Client: The target is a DUF465 domain-containing protein from Pseudomonadota: MHVEHHSLSNDFPEKQAQLLKLSQEDPTFARKAENYEALSQRIRSLEDGADSATLESLKQEHRVLKEDIARDLKRAAGGSCCGGCCG

The starting nanobody, numbered sequentially along its chain, is: QVQLVESGGGSVQAGGSLRLSCVASGDTDGIMSMGWFRQAPGKEREGVAALSVYGGRTYYADSVKGRFTVSLDNAKNTVYLQMNSLKPEDTALYYCAAGGRYSDELLRPSVYDYWGQGTQVTVSA

Consultant: All the structures and binding effects discussed here are computed predictions, not measurements.

Client: Suppose the binder has leucine in place of Gly100, in CDR3. What happens to binding?

Consultant: It likely improves greatly. Leucine keeps glycine's backbone hydrogen bond to target Asn35 and adds packing against target Arg31. That extra contact presumably outweighs losing the hydrogen bond from binder Ser52 to target Glu61. This becomes the running best.

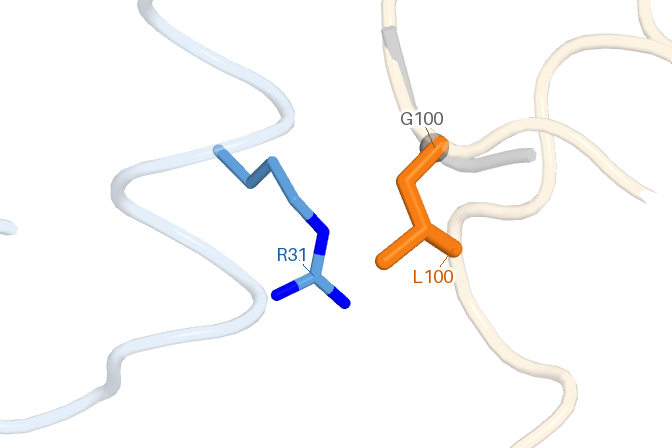
Leucine in place of Gly100 beside target Arg31, with the old side chain gray, the new orange and target residues blue. These views use one predicted model apiece and draw its polar contacts as dashes; only those that persist from model to model count as bonds in the text.

Client: Are leucine in place of Tyr54 and tyrosine in place of Gly55, in CDR2, favourable together?

Consultant: No, they are predicted to be very unfavourable. Tyr54 lies against target Val64, Leu65 and Asp68, hydrogen bonding to the last, while Gly55 grazes target Gln60 and Glu61. The variant has no reliable bound structure, and neither mutation can be singled out.

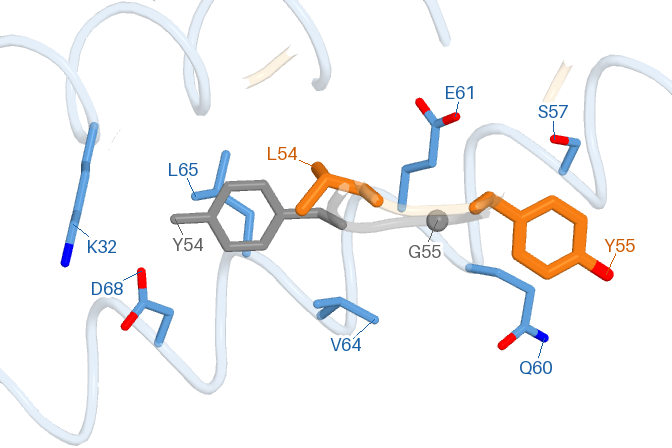
Leucine in place of Tyr54 and tyrosine in place of Gly55, with target Gln60, Glu61, Val64, Leu65 and Asp68.

Client: Judge leucine in place of Gly30, in CDR1, with glycine in place of Leu100. Does binding drop?

Consultant: Yes, predicted binding drops sharply. Position 100 trades its packing against target Arg31 for a backbone hydrogen bond. Leu30 meets target Thr28, but binder Asp29 loses its own contact there and its salt bridge to target Lys32. Either mutation could contribute.

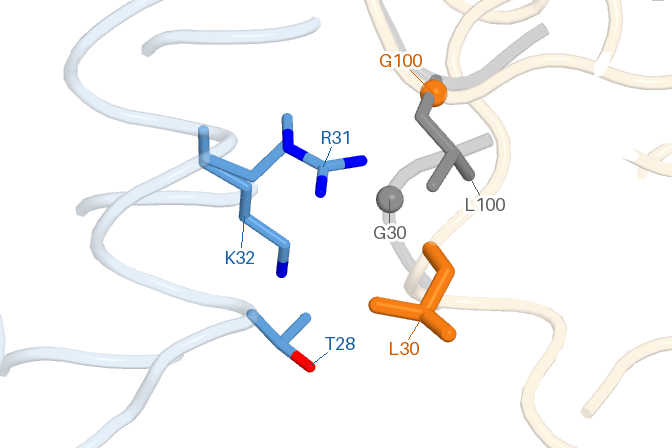
Glycine in place of Leu100 and leucine in place of Gly30, with target Thr28, Arg31 and Lys32.

Client: What happens with arginine in place of Tyr54?

Consultant: Binding probably weakens. Arginine still rests against target Val64 and Leu65 and forms a salt bridge with target Asp68, but brings positive charge near target Lys32. A neutral ring that both packs and hydrogen bonds seems better suited to this patch.

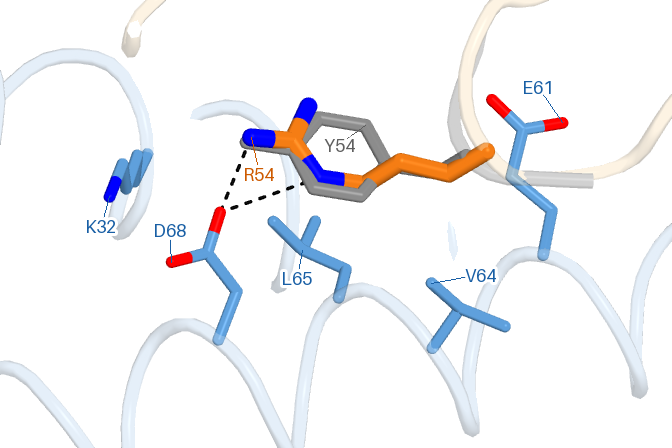
Arginine in place of Tyr54, with target Lys32, Val64, Leu65 and Asp68.

Client: Is leucine in place of Gly55 favourable?

Consultant: No, it is predicted to be strongly unfavourable. Where glycine makes only glancing contact, leucine presses against target Ser57, Gln60 and Glu61, and binder Ser52 regains its hydrogen bond. Those gains do not explain the decline. Perhaps the loop needs glycine's flexibility, or the polar surface resists a bulky neighbour.

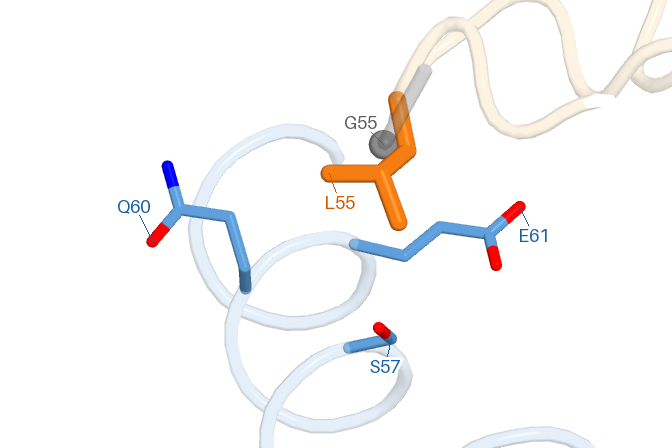
Leucine in place of Gly55, with target Ser57, Gln60 and Glu61.

Client: Does binding drop with serine in place of Arg108 and glutamate in place of Ser110?

Consultant: No, it is expected to hold steady. Neither CDR3 position touches the target consistently, before or after, which probably explains why the shift in charge matters little. The running best still carries only the Leu100 mutation.

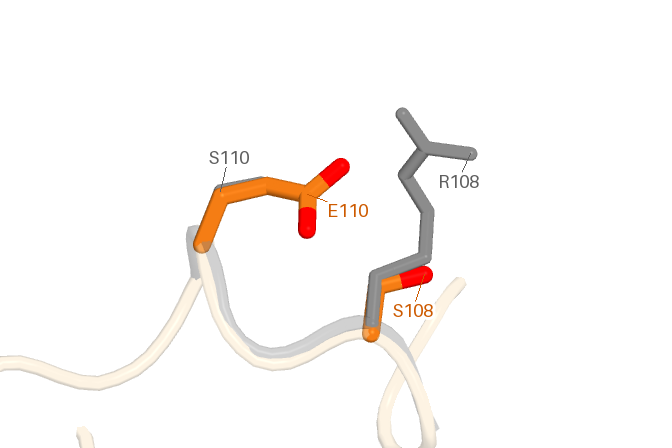
Serine in place of Arg108 and glutamate in place of Ser110, with no target residue close enough to draw.

Client: Suppose we put serine in place of Tyr54. What follows?

Consultant: Binding would probably weaken. Serine retains contact with target Val64 but loses Leu65 and Asp68, hydrogen bond included. It has a hydroxyl, as tyrosine does, but apparently lacks the reach to use it here.

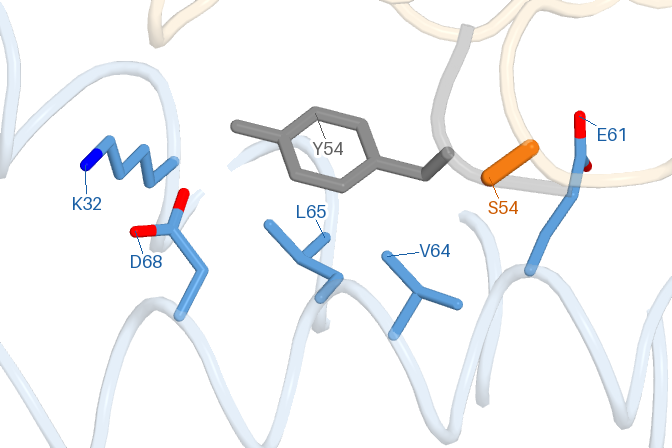
Serine in place of Tyr54, with target Val64, Leu65 and Asp68.

Client: Is asparagine in place of Gly30, with histidine in place of Tyr102, a favourable pair?

Consultant: No, the prediction is far worse. Gly30 only brushes target Lys32 and Asn35, whereas Tyr102 in CDR3 lies across target Asn35, Ala38, Leu39, Arg42 and Leu58. No dependable binding arrangement emerges for the variant, so the cause remains open.

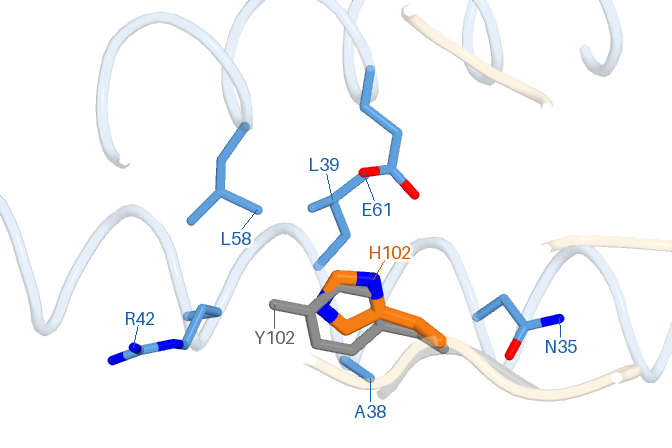
Histidine in place of Tyr102, with target Asn35, Ala38, Leu39, Arg42 and Leu58.

Client: Judge histidine in place of Tyr54 with valine in place of Leu100. Does binding fall?

Consultant: Yes, it falls steeply in the prediction. Valine preserves leucine's contacts with target Arg31 and Asn35, but histidine keeps only target Val64, losing Leu65 and Asp68. That resembles serine at 54, suggesting the shorter reach hurts, although valine may share the blame.

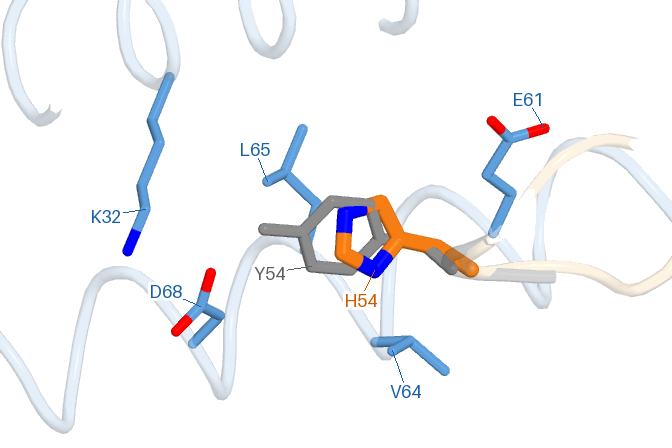
Histidine in place of Tyr54, with target Val64, Leu65 and Asp68.

Client: What would leucine in place of Gly30 do by itself?

Consultant: It would probably weaken binding greatly. Leucine settles against target Thr28 and Arg31, while binder Asp29 again loses Thr28 and the salt bridge to target Lys32. The added bulk seems to displace its neighbour, and a restored hydrogen bond at binder Ser52 does not compensate. This mutation is therefore costly even with Leu100 present.

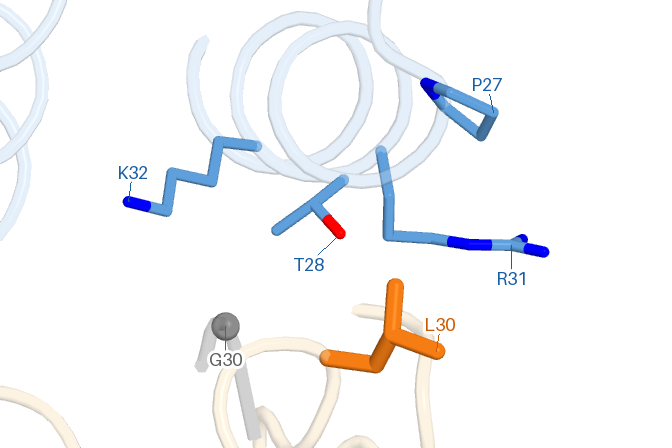
Leucine in place of Gly30, with target Thr28, Arg31 and Lys32.

Client: Are tyrosine in place of Ser33, in CDR1, and alanine in place of Thr58, in CDR2, favourable?

Consultant: Yes, they are predicted to be favourable. Neither original residue contacts the target steadily, nor does Ala58, and Tyr33 only skims target Glu61. However, binder Ser52 and Tyr54 now nestle against Glu61, with Ser52 hydrogen bonding to it, while binder Arg57 stops packing against target Ser57. The benefit may be indirect, and neither mutation can be credited alone. Both join Leu100 in the running best.

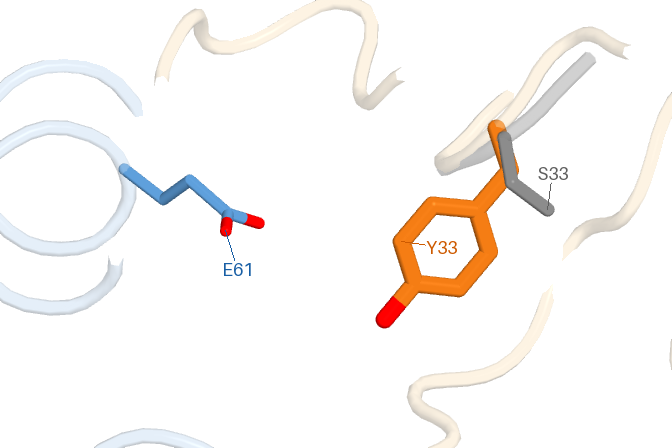
Tyrosine in place of Ser33, beside target Glu61.

Client: Does binding drop with arginine in place of Tyr102?

Consultant: No, predicted binding stays about level. Arginine keeps the backbone hydrogen bond to target Asn35 and covers target Asn35, Ala38, Leu39 and Arg42, as tyrosine does in the running best. Its long side chain seems an adequate substitute for the ring, despite the like charge of Arg42. Tyr102 stays.

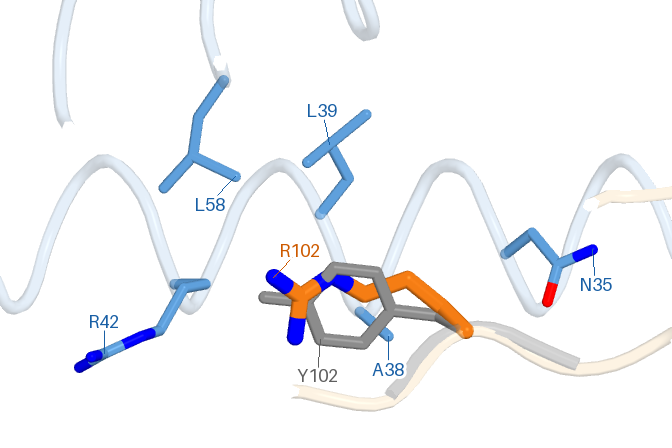
Arginine in place of Tyr102, with target Asn35, Ala38, Leu39 and Arg42.

Client: Suppose CDR1 has serine in place of Gly30 and aspartate in place of Met32. What happens?

Consultant: Binding likely becomes much weaker. Gly30 sits lightly by target Thr28 and Lys32, and Met32 leans on target Asn35, but the variant yields no trustworthy complex. Losing glycine's freedom or swapping a hydrophobic side chain for a charged one could each be responsible.

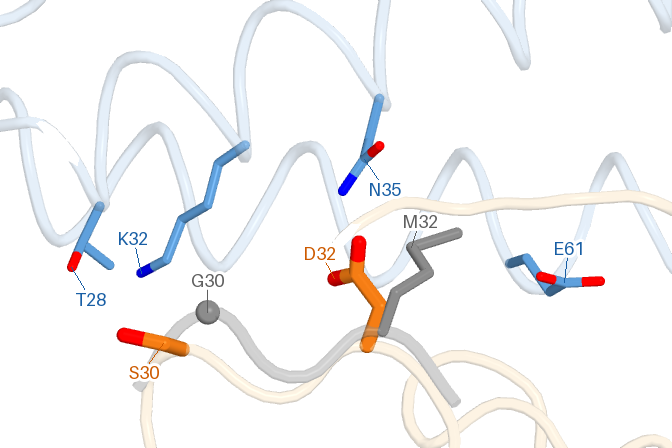
Aspartate in place of Met32 and serine in place of Gly30, laid onto the earlier design's pose, with target Thr28, Lys32, Asn35 and Glu61.

Client: Is isoleucine in place of Arg57, in CDR2, favourable?

Consultant: It is predicted to be neutral. Isoleucine gives up arginine's hydrogen bond to target Thr54, keeps the backbone hydrogen bond to target Ser57 and adds packing there. The exchange appears roughly even, and Arg57 stays.

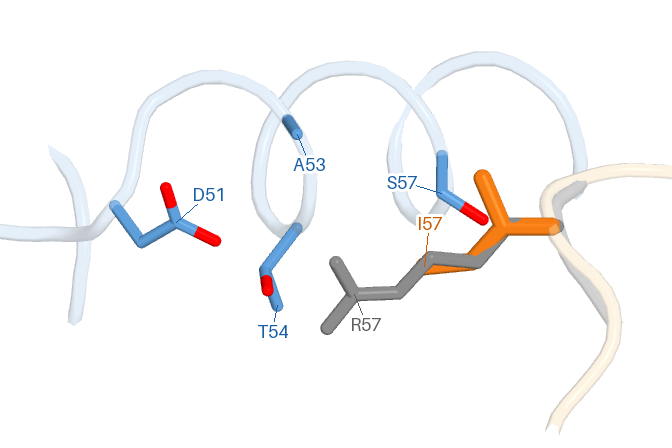
Isoleucine in place of Arg57, with target Thr54 and Ser57.

Client: Judge serine in place of Asp29 with histidine in place of Gly55. Does binding drop?

Consultant: Yes, a large drop is predicted. Serine sheds aspartate's unfavourable charge near target Asp68 and Asp72, but loses the salt bridge to target Lys32 and scarcely reaches target Thr28. Histidine adds bulk against target Ser57 and Gln60, much as leucine does at 55. Both are plausible causes.

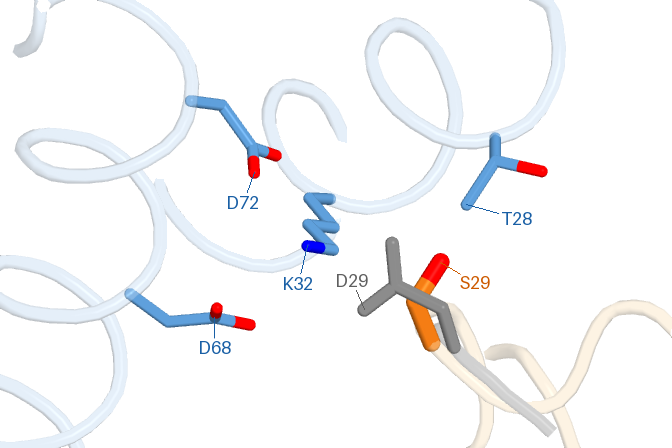
Serine in place of Asp29, with target Thr28, Lys32, Asp68 and Asp72.

Client: What happens with histidine in place of Gly56, in CDR2?

Consultant: Binding probably weakens. Glycine lightly touches target Ser57, Gln60 and Glu61, whereas histidine makes no lasting contact, and binder Arg57 loses its backbone hydrogen bond to target Ser57. The mutation may reshape the loop.

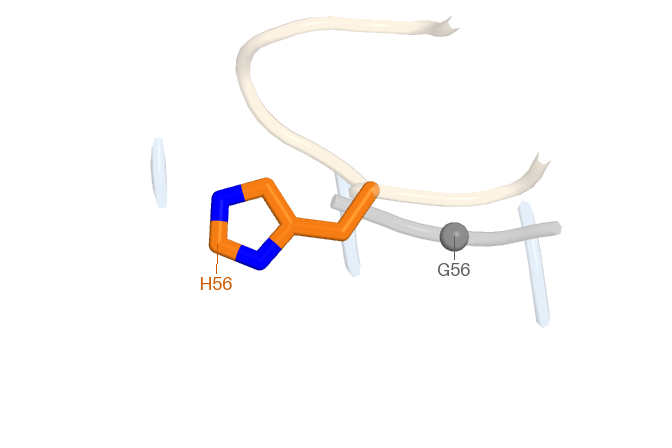
Histidine in place of Gly56, with the old binder laid onto the new pose and no target residue close enough to draw.

Client: Which design is best overall?

Consultant: The one carrying Tyr33, Ala58 and Leu100. It has a confidently modelled interface and is predicted to bind far better than the start: QVQLVESGGGSVQAGGSLRLSCVASGDTDGIMYMGWFRQAPGKEREGVAALSVYGGRAYYADSVKGRFTVSLDNAKNTVYLQMNSLKPEDTALYYCAAGLRYSDELLRPSVYDYWGQGTQVTVSA

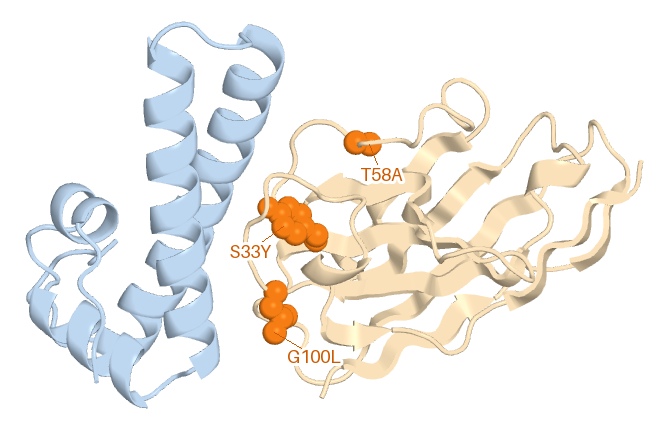
The whole final complex, with the target pale blue, the binder pale orange and side chains that differ from the start as orange spheres.

Client: So what does this target want from a binder?

Consultant: The predictions favour a binder that covers its helical surface with well-placed, longer side chains. In CDR3, that means leucine at 100 against target Arg31, and tyrosine or arginine at 102 across target Ala38, Leu39 and Arg42, with both backbones hydrogen bonding to target Asn35. Binder Asp104 adds a salt bridge to Arg42, though no round tests it.

In CDR2, they favour tyrosine at 54, spanning target Val64 and Leu65 and hydrogen bonding to Asp68. The Tyr33 and Ala58 pair helps, perhaps by seating binder Ser52 and Tyr54 against target Glu61. In CDR1, Asp29's salt bridge to target Lys32 and Met32's contact with target Asn35 look worth keeping, although neither residue is mutated alone.

Binder position 57 tolerates isoleucine, and 108 and 110 tolerate the pair tried. Avoid shorter or positively charged replacements for Tyr54, and bulk at binder Gly30, Gly55 and Gly56, where predicted binding suffers even when a larger side chain gains contacts.